# Fitting a helical minibinder to a disintegrin domain

A lone tryptophan sits near the C-terminus of the target, the disintegrin domain of the zinc metalloproteinase/disintegrin from Protobothrops flavoviridis. An 86-residue minibinder was modelled against this residue and the surrounding loops. Structures and outcomes were computed rather than measured, with each mutation judged from the predicted interface.

Target sequence: TPVSGNEFLEAGEECDCGSPSNPCCDAATCKLRPGAQCADGLCCDQCRFKKKRTICRIARGDFPDDRCTGLSNDCPRWNDL

Starting binder: SKERKKYLKEIKKKFLPLLKEMAKGKNEKENKKKFIRIMKEALEKYDEDYVVDLAMEMVLAYKEYAKDPKKKAKELLKILDKYISQ

The binder met the target with helices 2 and 3. Its F35, M39, A55 and V59 surrounded the tryptophan, W78, and several side chains enclosed the target's last residue, L81. Binder K40 lay along target D62, F63 and P64, while two aspartates on helix 3 faced target K52 and R53. This design was the first running best.

## Mutant 1: I36M/D49Q/D53F

On binder helix 2, I36 touched target F63 and L81. On helix 3, D49 formed a salt bridge with target R53, and D53 with both K52 and R53. Against the running best, these mutations were predicted to leave a far poorer binder. No reliable complex emerged, perhaps because the target's basic patch had lost both acidic partners.

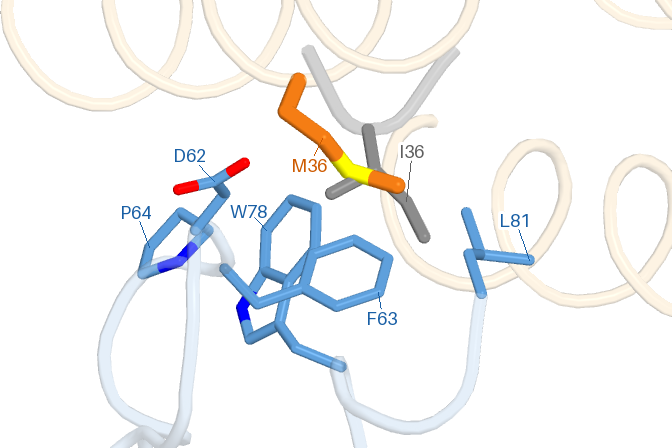
I36M is shown with the old side chain in gray, the new one in orange and target D62, F63, P64, W78 and L81 in blue. Throughout, dashed lines are the polar contacts of just the one model drawn; a bond that most other predictions lack is treated as absent in the text.

## Mutant 2: M39L/M56L/L60R

Binder M39 rested on target W78, M56 on R53, R67 and T69, and L60 on P76. With these mutations, the binder was expected to bind much less readily, and its placement became uncertain. Branched leucines may have fitted less well than flexible methionines, or arginine may have disturbed the nonpolar contact with proline.

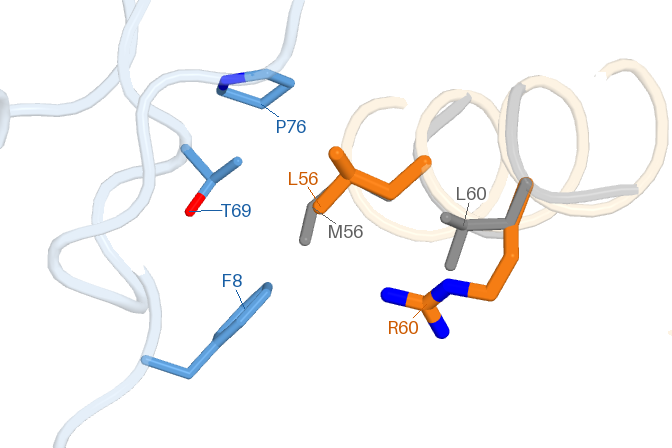
M56L and L60R are shown near target F8, T69 and P76, with the old binder laid onto the new pose.

## Mutant 3: N27G/M39L/V52E/V59A

Binder loop residue N27 had no lasting partner, whereas M39 touched target W78, V52 touched R53 and R67, and V59 touched W78 and L81. In the model, the mutant appeared far worse at binding and had no dependable orientation. Glutamate might seem to suit two arginines, but partly buried charge can be costly, and the other mutations may have loosened the packing around W78.

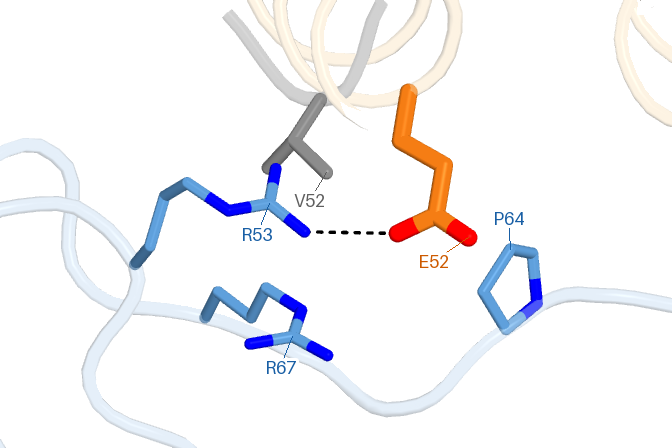
V52E is shown beside target R53, P64 and R67.

## Mutant 4: K13N/Y46K/S85A

Binder K13 in helix 1, Y46 in a loop and S85 in helix 4 made no persistent contact with the target. The mutations were predicted to leave binding essentially unchanged and were not kept. The replacements also stayed off the interface, which probably explained the result.

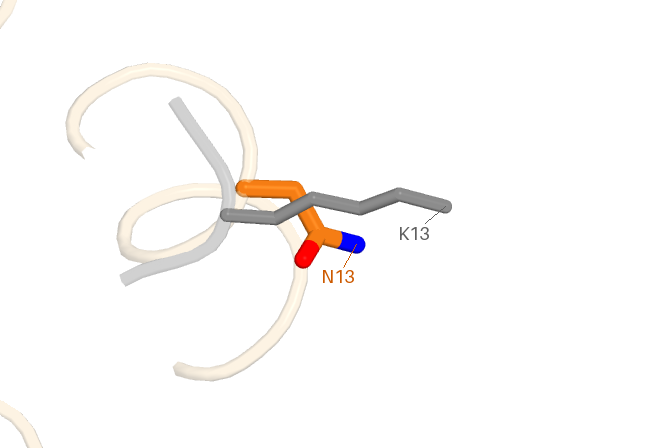
K13N is shown with no target residue close enough to draw.

## Mutant 5: I36D/M56E/K63L

Binder I36 lay against target F63 and L81, M56 against R53, R67 and T69, and K63 against L81. The altered binder was expected to engage the target much less readily and could not be placed with confidence. Carboxylates are costly to strip of water, so introducing them at two hydrophobic packing positions was a plausible cause.

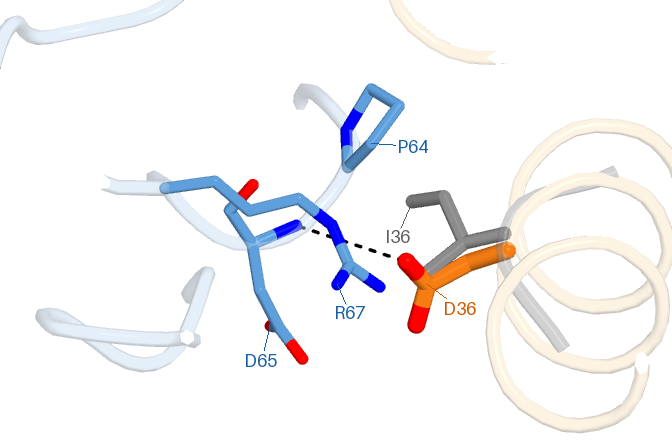
I36D is shown near target P64, D65 and R67, with the old binder superimposed on the new pose.

## Mutant 6: K32L/A55W/L60I

Binder K32 touched target L81 and hydrogen-bonded to its backbone, while A55 met W78 and L60 met P76. Modelled binding became far worse, and no trustworthy contacts could be assigned. A leucine side chain cannot make that hydrogen bond, and a second indole may have crowded W78, but neither effect was isolated.

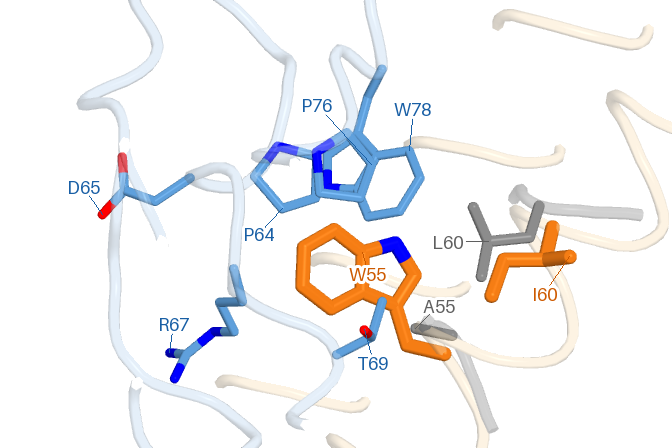
A55W and L60I are shown with target residues including R67, P76 and W78.

## Mutant 7: F35L/V52Y/M56W/Y62F

Binder F35 touched target W78 and L81, and Y62 touched L81. Binder V52 and M56 shared target R53 and R67, with M56 also reaching T69. The prediction was a far poorer binder with no well-defined pose, so the starting design remained the running best. Two large rings on successive helical turns may have held helix 3 away from the target.

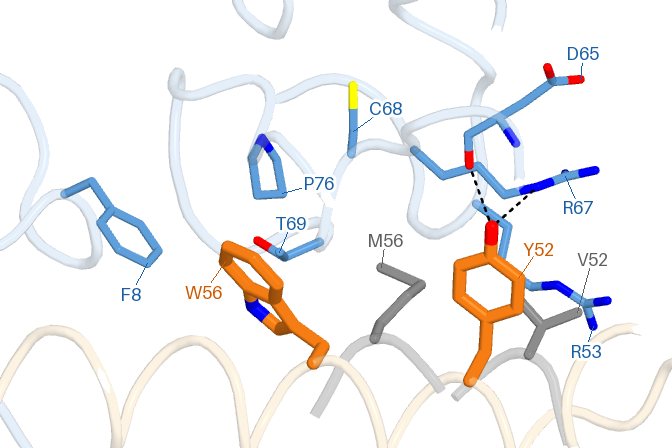
M56W and V52Y are shown with target residues including R53, R67 and T69.

## Mutant 8: L18I

Binder L18, in helix 1, had no regular contact with the target. With isoleucine there, the binder was predicted to bind more readily, and L18I was carried forward. I18 likewise stayed off the interface, so its contacts did not explain the gain. Moving the side-chain branch closer to the backbone may have adjusted the binder's internal packing.

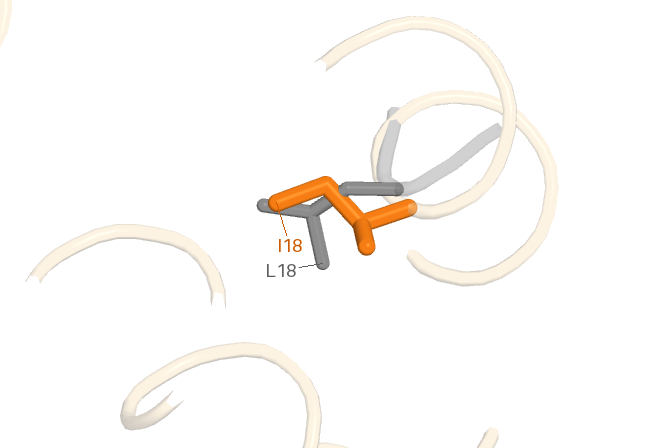
L18I is shown with no target residue in range.

## Mutant 9: V59M/K63M/S85A

In the running best, V59 touched target W78 and L81, K63 touched L81 and hydrogen-bonded to the R77 backbone, and S85 had no target partner. In the model, the mutant appeared better at binding, and all three mutations were kept.

M59 retained the valine's contacts and extended to target P76 and R77. M63 kept L81 but lost the hydrogen bond, A85 remained off the interface, and binder M56 left target R53. The longer reach at position 59 was a likely contributor, although it was not tested alone.

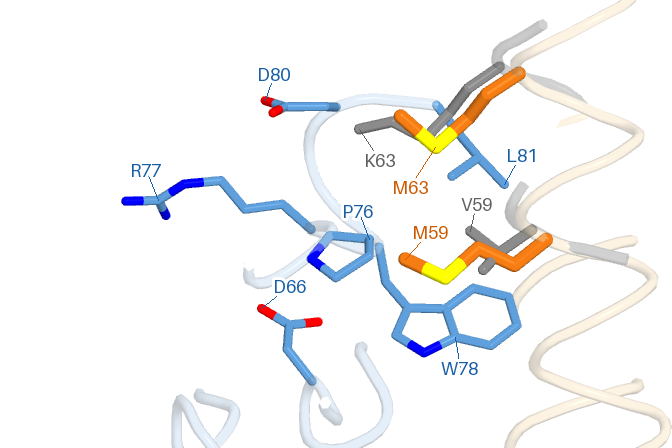
V59M and K63M are shown with target residues including P76, R77, W78 and L81.

## Mutant 10: F15M/L43I/M63I

Binder F15 lay outside the interface in helix 1, while L43 touched target P64 and M63 touched L81. Against the running best, predicted binding was about the same, and the mutations were dropped. Both isoleucines kept those partners, suggesting that either hydrophobic shape could serve. Elsewhere, binder I36 replaced F35 against target W78, and M56 regained R53.

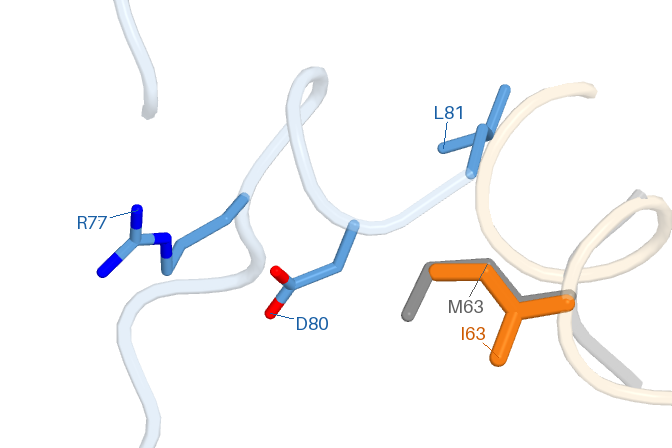
M63I is shown beside target R77, D80 and L81.

## Mutant 11: Y7F/K9L/F15M/Y83F

Binder Y7, K9 and F15 in helix 1 and Y83 in helix 4 all lacked stable target contacts. The mutant was expected to bind slightly more readily and became the running best. None of the new residues engaged the target, although binder I36 again displaced F35 at target W78. That exchange had brought no net gain in mutant 10, so the contacts offered no clear explanation.

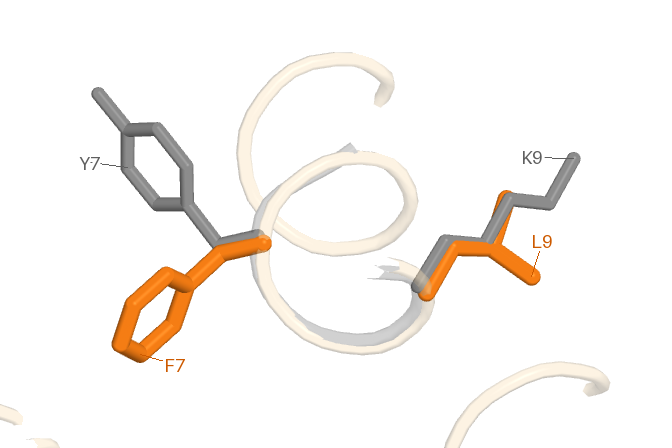
Y7F and K9L are shown with no target residue near enough to include.

## Mutant 12: F35L/I36H/M59A

Binder F35 now touched target L81, I36 touched F63, W78 and L81, and M59 touched P76, R77 and W78. In the model, the mutations left the binder far worse at binding, without a credible pose, and they were discarded. Polar histidine and two smaller side chains probably weakened the hydrophobic enclosure of W78 and L81.

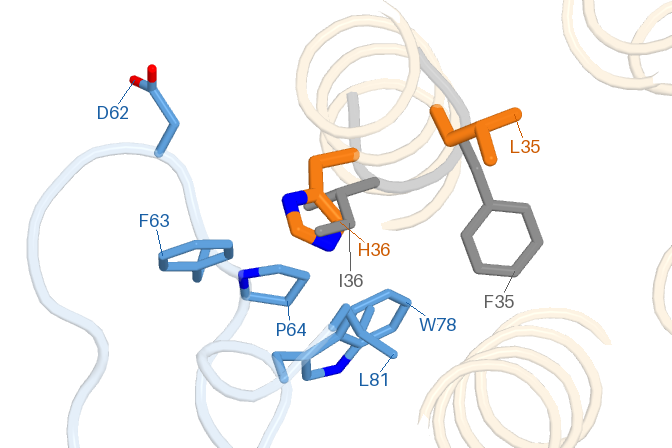
I36H and F35L are shown with target residues including F63, W78 and L81.

## Mutant 13: L43I/D47M/M59L/F83H

Binder L43 met target P64, and M59 spanned P76, R77 and W78. Loop residue D47 and helix 4 residue F83 lay outside the interface. The mutant was predicted to be about as good as the running best, which was retained.

I43 kept target P64, L59 touched P76, W78 and L81, and the other replacements found no partners. Binder F35 regained W78, while M56 lost T69 and M63 lost L81. Leucine apparently reached far enough to substitute for methionine.

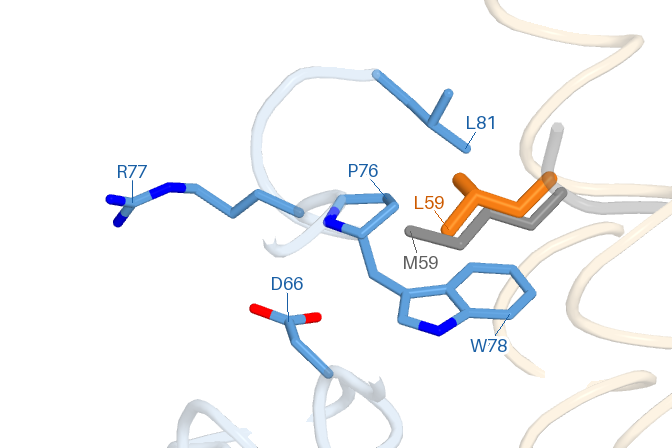
M59L is shown with target D66, P76, R77, W78 and L81.

## Mutant 14: E41K/M59K/E64K/A85S

Of these binder residues, only M59 consistently touched the target, at P76, R77 and W78. The mutant was expected to bind much as before and was not adopted.

K59 lay against target P76, W78 and L81, hydrogen-bonded to the P76 backbone and formed a salt bridge with D66. Binder M63 gained P76, and K40 exchanged its F63 contact for a hydrogen bond to the G61 backbone. Lysine's long aliphatic stem probably mimicked methionine, while the cost of desolvating its charge may have offset the new polar bonds.

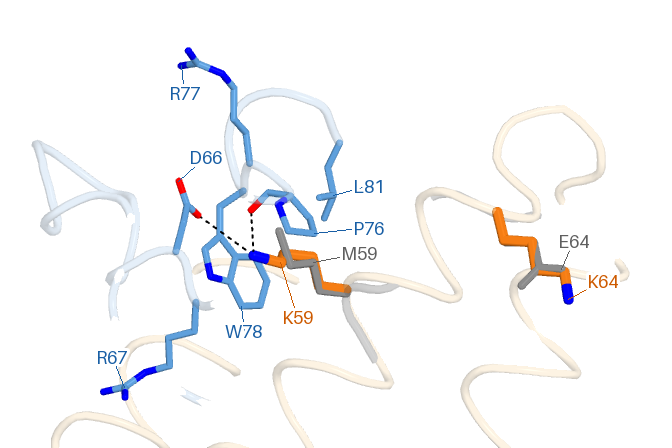
M59K and E64K are shown with target residues including D66, P76 and W78.

## Mutant 15: A55I

The methyl group of binder A55 sat against target W78. In the model, isoleucine appeared to leave binding no better or worse, so alanine stayed. I55 still touched only W78, suggesting that there was room for a moderately larger side chain but little to gain from it.

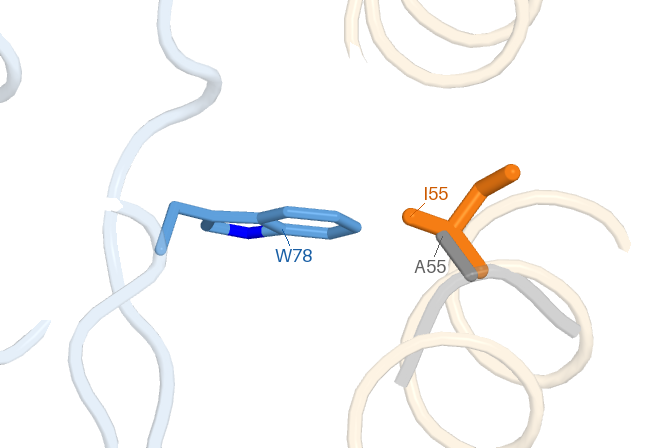
A55I is shown beside target W78.

## Mutant 16: F7R/L43Q/M63K/A85S

Binder L43 touched target P64 and M63 touched L81, while F7 and A85 had no target partners. Predicted binding was about unchanged, and the running best stood.

Q43 only grazed target P64, R67 and W78, and K63 traded the L81 contact for a salt bridge with D80. Binder F35 regained W78, and K40 hydrogen-bonded to the G61 backbone. These additions may have balanced the lost packing.

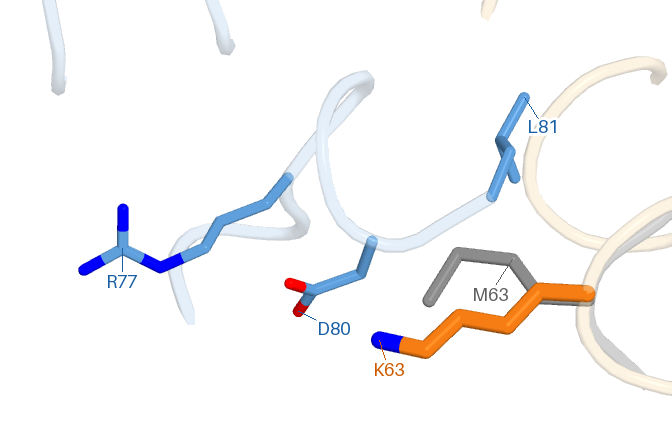
M63K is shown beside target R77, D80 and L81.

## What the target wants from a binder

The best design overall was mutant 11, which carried Y7F/K9L/F15M/L18I/V59M/K63M/Y83F/S85A. It had a confidently modelled interface and was predicted to bind far better than the starting design.

Final binder: SKERKKFLLEIKKKMLPILKEMAKGKNEKENKKKFIRIMKEALEKYDEDYVVDLAMEMMLAYMEYAKDPKKKAKELLKILDKFIAQ

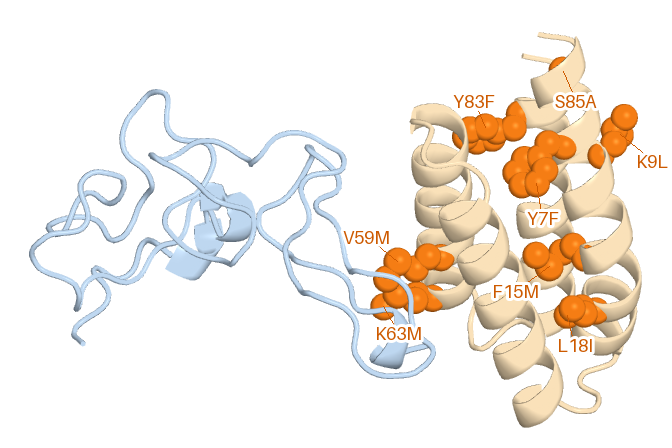
The final complex is shown with the target in pale blue, the binder in pale orange and the side chains that differ from the start as orange spheres.

The predictions favored a hydrophobic cradle for target W78 and L81, built from binder F35, I36, M39, A55, M59 and Y62. Around it, binder K32 hydrogen-bonded to the L81 backbone, K40 lay along D62 to P64, V52 and M56 covered R67, L60 met P76, and acidic D49 and D53 paired with R53.

Binder position 59 appeared to suit a side chain long enough to reach target P76, whether methionine, leucine or lysine. Position 55 accepted alanine or isoleucine, and positions 43 and 63 tolerated both nonpolar and polar residues. Changes outside the interface also mattered, most clearly L18I.

The predictions disfavored mutants that removed the acidic pair, put polar residues at 36 or acids at 52 or 56, shrank 59 to alanine, or placed large aromatics at 52, 55 or 56. Those altering M39 or L60 fared just as poorly. Each of these losses involved several mutations, so the warnings apply most firmly to the combinations tested.